Scientist: The target is the molybdopterin synthase sulfur carrier subunit from Bacillaceae: MIKVLFFAGLAEQAGQAETEVDFAGRTVEELTEWAIDTHRLSPDSLNGAMVAVNEEFASQSTELTAGDVVAFIPPVSGG

The starting binder is a nanobody: QVQLVESGGGLVQAGGSLRLSCAASGLTFSLYSTGWFRQAPGKEREFVAAIGRGGSTEYADSVKGRFTISRDNSKNTQYLQMNSLKPEDTAVYYCAALFFSPRNREHLDVYWGQGTQVTVSS

Folding the sequences together gives this model.
């Protein structure tokens, strides 16, 4: 299982701050597409959003392993 | 006060190289996940590369094999070596730092630099 965290306004849009999904062996990109579709997230909310895996920035092609924690972090205003 | 200051941008011909630097004050880079993002005009900001607290690196597929991220903790500075540059690499490049507490996952620190322009001419 992969734990998914939604930070800030993304948590409000998703209706929850965290969830678990069976995405081991799949990519960050696939999980991101799932999150947008399932939670009806605004495209503007994820445009430029950061993705972290186990508290580190991750690429879209990063492969997920069981027990991973994926965080979706909206871009914050500068400064 | 946290500041991330990028430098090293400029105009370069396709196939050329540039090295970007980001010096931090007000935080210790080794305690953060740090990296580089870029934004071309009219496009979304996108991930380029990152280096984790343990030194592991990640790259966007579009830059793998051409770009190398590194960090010198003694200088509190991270670098992005960009080789074999292409016109599509033209963008403002932003330094970023991320931390969130394992004990409180809704608490997070995110910092951005002001950006440095990279322009790759054909």
């Amino acid at each position: 299982m992969i734990k998914v965290l939604f930070f800030a306004g993304l948590a409000e849009q998703a209706g929850q701050a965290e969830t678990e999904v069976d995405f081991a062996g799949r990519t960050v990109e696939e999980l991101t597409e799932w999150a947008i579709d399932t939670h009806r997230l605004s495209p503007d909310s994820l445009n430029g959003a950061m993705v972290a895996v186990n508290e580190e920035f991750a690429s879209q092609s990063t492969e997920l392993t069981a027990g991973d924690v994926v965080a979706f972090i909206p871009p914050v205003s500068g400064g | 006060q946290v500041q991330l200051v990028e430098s090293g941008g400029g105009l370069v011909q396709a196939g050329g190289s540039l090295r970007l630097s980001c010096a931090a004050s007000g935080l210790t880079f080794s305690l953060y996940s740090t990296g580089w993002f870029r934004q071309a005009p009219g496009k979304e900001r996108e991930f380029v590369a990152a280096i984790g607290r343990g030194g592991s690196t990640e790259y966007a597929d579009s830059v793998k094999g051409r770009f190398t991220i590194s960090r010198d903790n003694s200088k509190n500075t991270q670098y992005l070596q960009m080789n074999s540059l292409k016109p599509e690499d033209t963008a403002v490049y932003y330094c970023a730092a991320l931390f969130f507490s394992p004990r409180n996952r809704e608490h997070l620190d995110v910092y951005w630099g002001q950006g440095t322009q990279v322009t790759v001419s054909s």

Numbering each chain sequentially, where do they meet?

Colleague: On the target's Phe7, Met50 and Ile73, and its loop from Glu55 to Thr62. The nanobody's framework and CDR3 cover the hydrophobic side chains, while CDR1 and CDR2 supply polar contacts. All structures and binding effects here are computed, with no experimental test.

Scientist: Does A50Q/Y59D/F100V/E106L improve binding?

Colleague: No, it's predicted to be roughly neutral. In CDR3, Val100 keeps only target Glu55, giving up phenylalanine's hydrophobic contacts, while Leu106 picks up target Leu5. In CDR2, Gln50 still rests on target Phe57, and Asp59 has no stable partner. Gains may offset losses, and the start remains the working design.

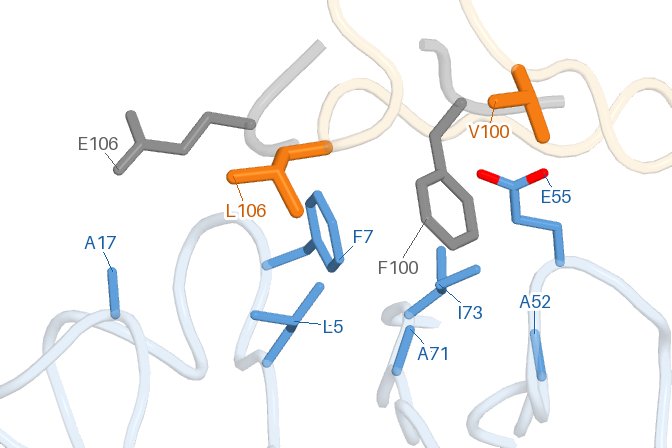
F100V/E106L near target Leu5, Phe7, Glu55 and Ile73, with old side chains gray, new ones orange and target residues blue. Each close-up shows one of several predicted models, with close polar atoms joined by dashes; the text counts only contacts that most of the models share.

Scientist: Will S33K/T34I/R105F/L108V engage the target more strongly?

Colleague: No, far less strongly, the prediction says, with no reliable pose. Originally, CDR1's Ser33 hydrogen-bonds to target Glu56 and the Phe57 backbone, and CDR3's Leu108 covers target Phe7 and Ile73. Lysine may be too long for the serine's place, but I can't separate the substitutions.

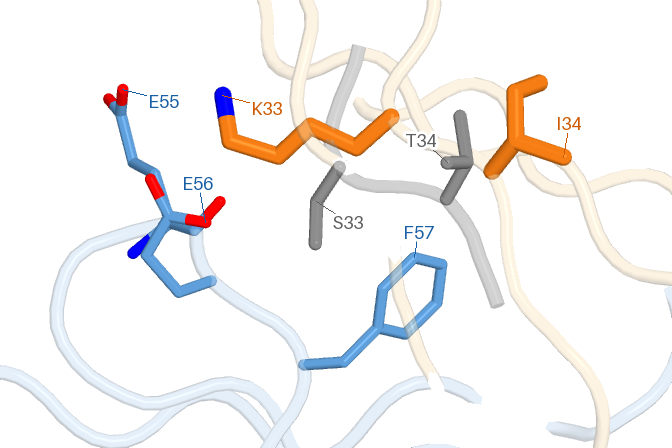
S33K/T34I beside target Glu55, Glu56 and Phe57.

Scientist: Is the S33N/G35A candidate a better binder?

Colleague: No, it's modeled as poorer. In CDR1, Ala35 settles against target Phe57, but Asn33 trades serine's hydrogen bonds for one to the target's Glu55 backbone. Binder Arg53 also loses its bonds to target Glu56, suggesting this polar network is easily disturbed.

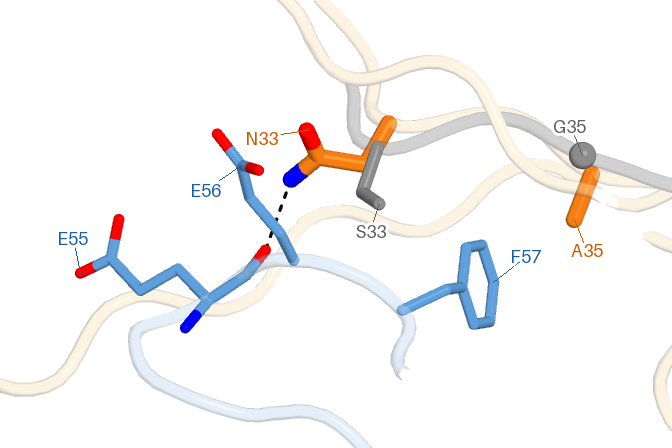
S33N/G35A with target Glu55, Glu56 and Phe57.

Scientist: Does A97K/V110F help binding?

Colleague: No, predicted binding is much worse, and no convincing complex forms. In CDR3, Ala97 only grazes target Phe57, and Val110 lies against target Met50 and Val76. Added bulk or charge may fit badly here.

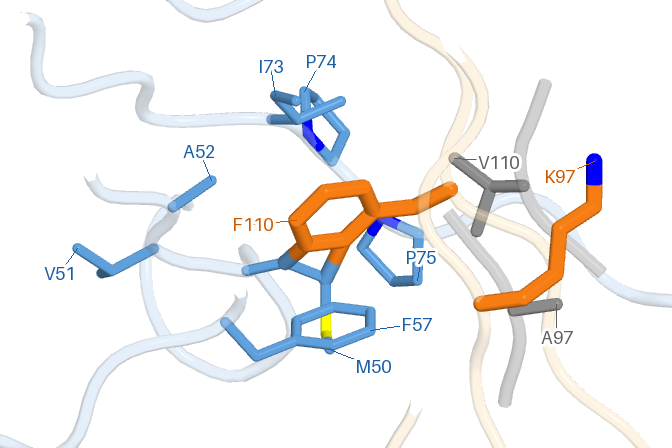
A97K/V110F near target Met50, Phe57 and Ile73.

Scientist: Will E58D/V110L strengthen the interaction?

Colleague: Yes, it's expected to bind more strongly. In CDR2, the shorter Asp58 keeps glutamate's hydrogen bond to target Thr62 and adds bonds to the side chain and backbone of target Ser59. Leu110 stays on target Met50, exchanging Val76 for Ser77. Either could be responsible, and both enter the working design.

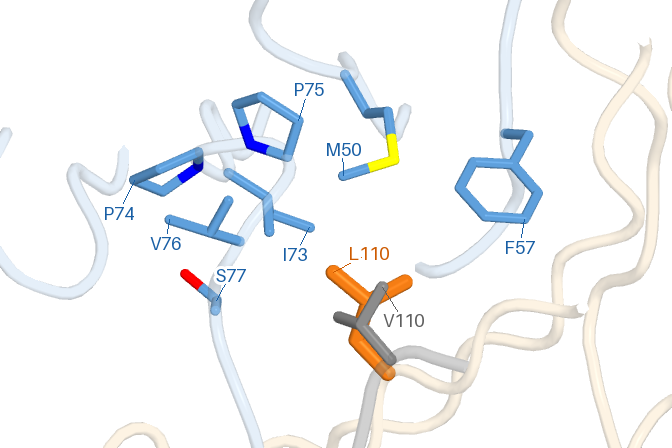
V110L near target Met50, Val76 and Ser77.

Scientist: Is G35A/D58N/L108V/L110F better than that?

Colleague: No, it's a far poorer binder in the prediction. Ala35 meets target Phe57, and Phe110 reaches target Val76 and Gly78. But Asn58 swaps the bonds to target Ser59 and Thr62 for one to the Phe57 backbone, and the shorter Val108 loses target Ile73. Those losses may outweigh the gains.

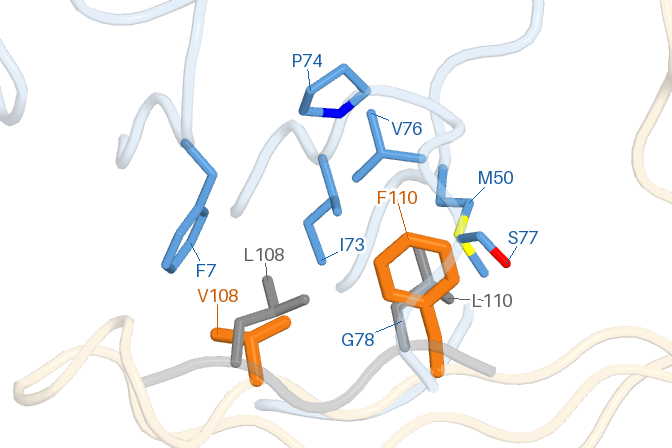
L108V/L110F near target Phe7, Met50, Ile73 and Gly78.

Scientist: Does S33N/A96G/P102Y/R105K improve binding?

Colleague: No, it's computed to be much worse. Asn33 again shifts to the target's Glu55 backbone, and binder Arg53 again releases target Glu56. In CDR3, Gly96 largely loses target Phe57, and Lys105 keeps arginine's salt bridge to target Glu18 but leaves Phe7. Tyr102's new contacts with target Val69 and the Glu55 backbone apparently don't compensate.

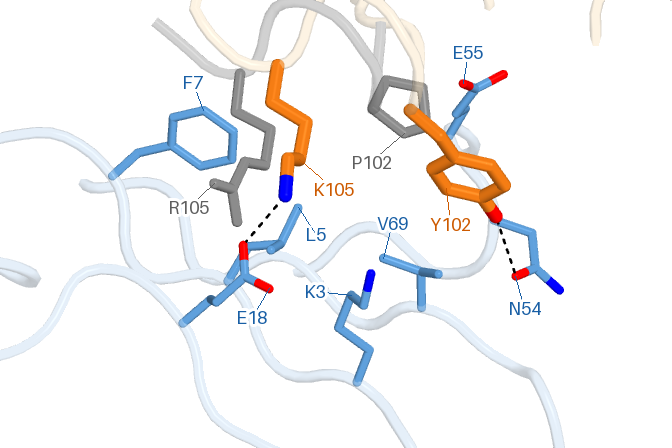
P102Y/R105K near target Phe7, Glu18, Glu55 and Val69.

Scientist: Will S33V/T34Y/D58Y/A97Y give a stronger hold?

Colleague: No, a far weaker predicted one, without a dependable pose. Valine lacks Ser33's hydroxyl, and tyrosine replaces the compact Asp58 that bonds to target Ser59 and Thr62. The other tyrosines add bulk near target Phe57, so several causes are plausible.

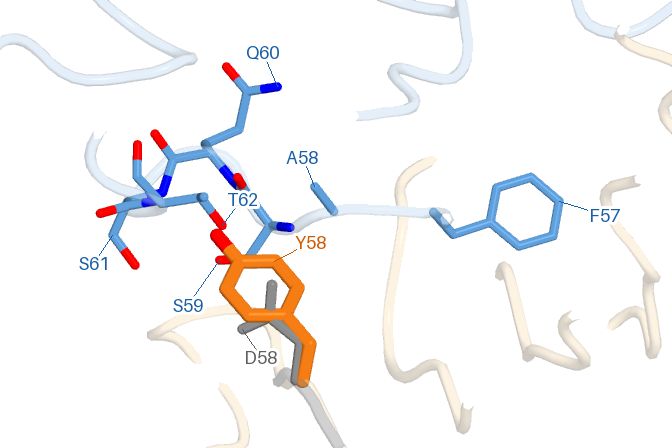
D58Y laid onto the earlier design's pose, near target Ser59 and Thr62.

Scientist: Is the S56R/F100L/P102A/H107I candidate the better binder?

Colleague: Yes, the prediction favors it. Where CDR2's Ser56 had no steady partner, Arg56 forms a salt bridge to target Glu56, although binder Arg53 loses its own. Leu100 keeps target Phe7, Glu55 and Ile73 while releasing Ala52 and Ala71. Ala102 has a backbone NH, which proline lacks, and makes a backbone hydrogen bond to target Glu55. Ile107 only brushes target Phe7. They all join the working design and share the credit.

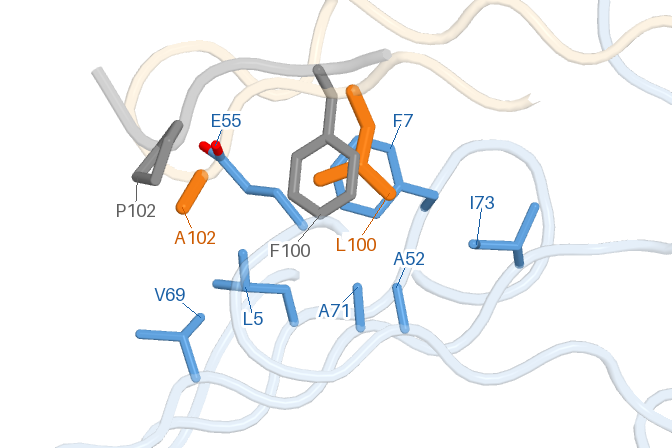
F100L/P102A near target Phe7, Glu55 and Ile73.

Scientist: Does N104L/E106R improve on that?

Colleague: No, it's roughly neutral in the model, so we don't keep it. Neither CDR3 position had a steady contact, and Arg106 now just skims target Phe7. Binder Leu108 loses target Phe7 and Ile73 while Ala102 gains target Glu55 and Val69, perhaps an even trade.

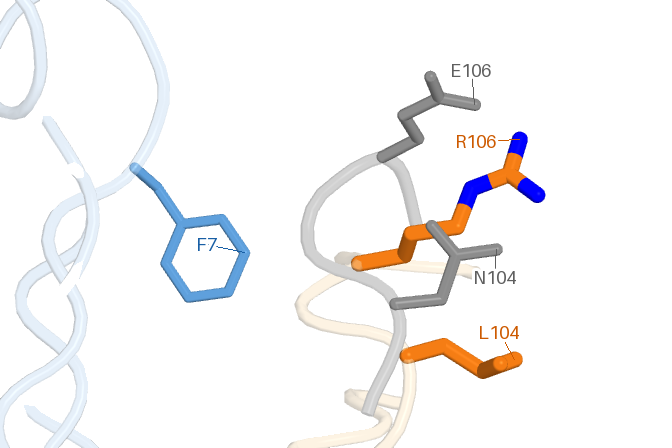
N104L/E106R beside target Phe7.

Scientist: Will D58E/L100F/N104D/L110V bind more strongly?

Colleague: No, less strongly, as predicted from a partial return to the starting residues. Phe100 regains target Ala52 and Ala71, Val110 still touches target Met50, and Asp104 has no partner. Glu58 keeps target Thr62 but loses Ser59, which supports aspartate there without isolating its effect.

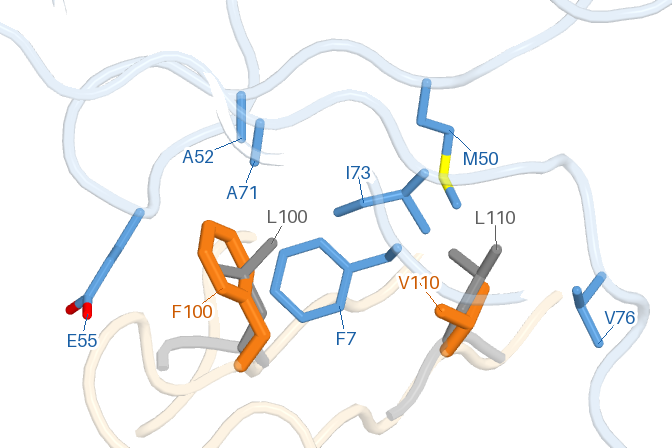
L100F/L110V near target Phe7, Met50, Ala52 and Ala71.

Scientist: Is G52M/R56Y/R105L/L110A a better binder?

Colleague: No, it's predicted to be far poorer, with no trustworthy pose. It removes the arginines that pair with target Glu56 and Glu18, shrinks the side chain on target Met50, and adds bulk at CDR2's Gly52. Any of these could matter.

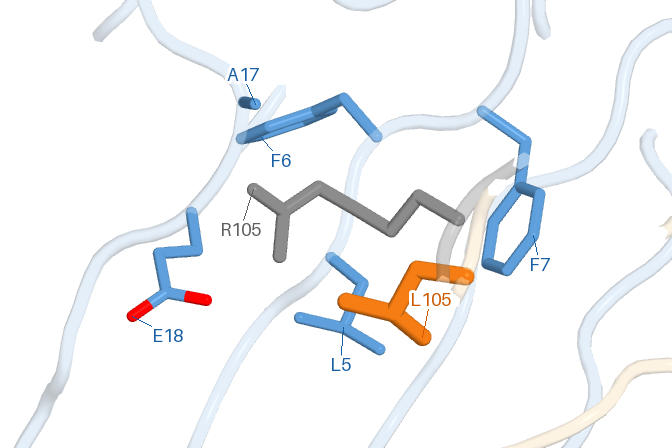
R105L laid onto the earlier design's pose, near target Leu5, Phe7 and Glu18.

Scientist: Does T34E/R53K help?

Colleague: No, modeled binding is worse. Lys53 preserves arginine's salt bridge to target Glu55 and backbone bond to Glu56, and Glu34, like threonine, hardly meets target Phe57. The contacts don't explain the decline.

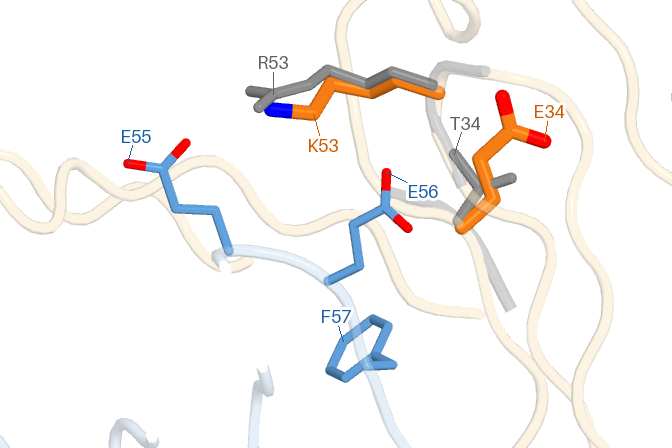
T34E/R53K with target Glu55, Glu56 and Phe57.

Scientist: Will A97M/L110H engage the target more strongly?

Colleague: No, much less strongly in the prediction. Met97 stays marginal at target Phe57, and His110 keeps target Met50 and adds Ser77. However, binder Leu100 loses target Ile73, and binder Arg105 and Leu108 lose target Phe7. I infer that CDR3 sits less well on the hydrophobic patch.

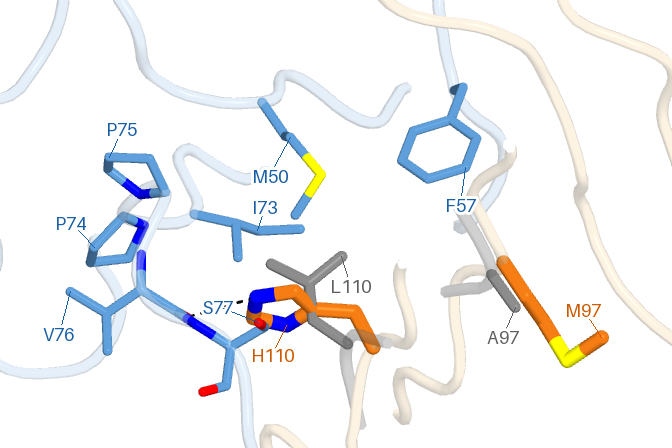
A97M/L110H near target Met50, Phe57 and Ser77.

Scientist: Is G52F/D58R/I107V/L108H the better binder?

Colleague: No, it's expected to be far poorer. Phe52 gains packing on target Glu56, but Arg58 abandons target Ser59 and Thr62 for the Phe57 backbone and Ala58. The more polar His108 loses target Ile73, and Val107 drifts from target Phe7. The losses resemble those with Asn58 and Val108.

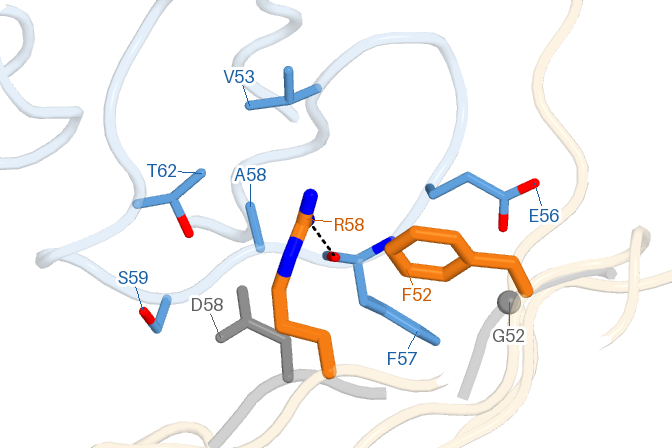
G52F/D58R near target Glu56, Phe57, Ser59 and Thr62.

Scientist: Does R53H/L100M improve binding?

Colleague: No, the predicted effect is about neutral, so the working design stands. His53 gives up the salt bridge to target Glu55 but adds a hydrogen bond and packing with Glu56. Met100 keeps target Phe7 and Glu55, exchanging Ile73 for Ala71. Both positions seem to allow some variation.

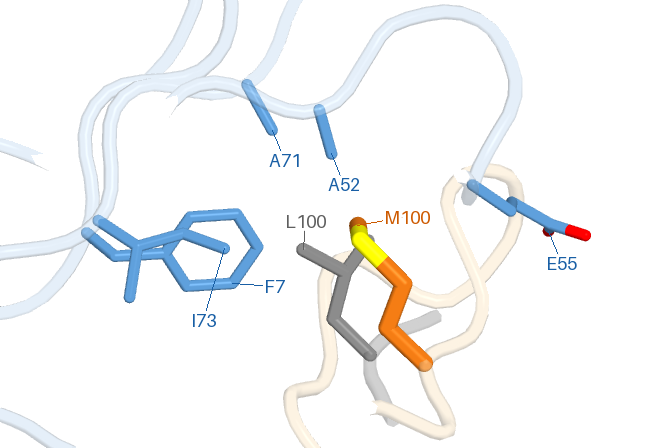
L100M near target Phe7, Ala71 and Ile73.

Scientist: Will S33V/T34S/L108D/L110P strengthen binding?

Colleague: No, it's predicted to weaken greatly, with no credible pose. Val33 can't make serine's hydrogen bond to the target's Phe57 backbone. Asp108 puts charge where leucine covered target Phe7 and Ile73, and Pro110 may distort CDR3 beside target Met50.

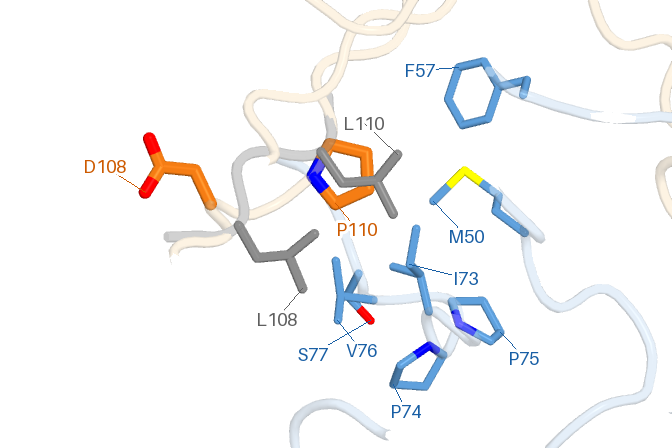
L108D/L110P near target Met50, Phe57 and Ile73.

Scientist: Which design comes out best overall?

Colleague: The one carrying S56R/E58D/F100L/P102A/H107I/V110L. It's predicted to bind far better than the start, with moderate confidence in its interface: QVQLVESGGGLVQAGGSLRLSCAASGLTFSLYSTGWFRQAPGKEREFVAAIGRGGRTDYADSVKGRFTISRDNSKNTQYLQMNSLKPEDTAVYYCAALFLSARNREILDLYWGQGTQVTVSS

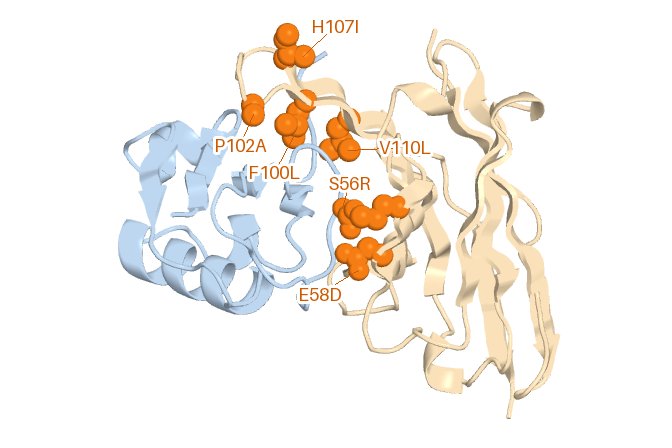
The final complex, target pale blue and binder pale orange, with side chains that differ from the start as orange spheres.

Scientist: So what does this target want from a binder?

Colleague: The predictions favor hydrophobic cover with well-placed polar partners. Binder Phe37, Phe47, Ala50, Ala96 and Leu98 surround target Phe57. Leu100 and Leu108 cover target Phe7 and Ile73, while Leu110 and Trp112 cover target Met50.

Around that, they favor arginines at binder positions 53, 56 and 105, facing target Glu55, Glu56 and Glu18, though histidine at 53 appears tolerable. They also favor a small Ser33, Ala102 with its backbone bond to target Glu55, and a short Asp58 reaching target Ser59 and Thr62.

They disfavor candidates that replace binder Ser33 or Asp58, enlarge Gly52 or Ala97, or put smaller or polar residues at 108 and 110. Since the substitutions came in groups, each single-position preference remains an inference.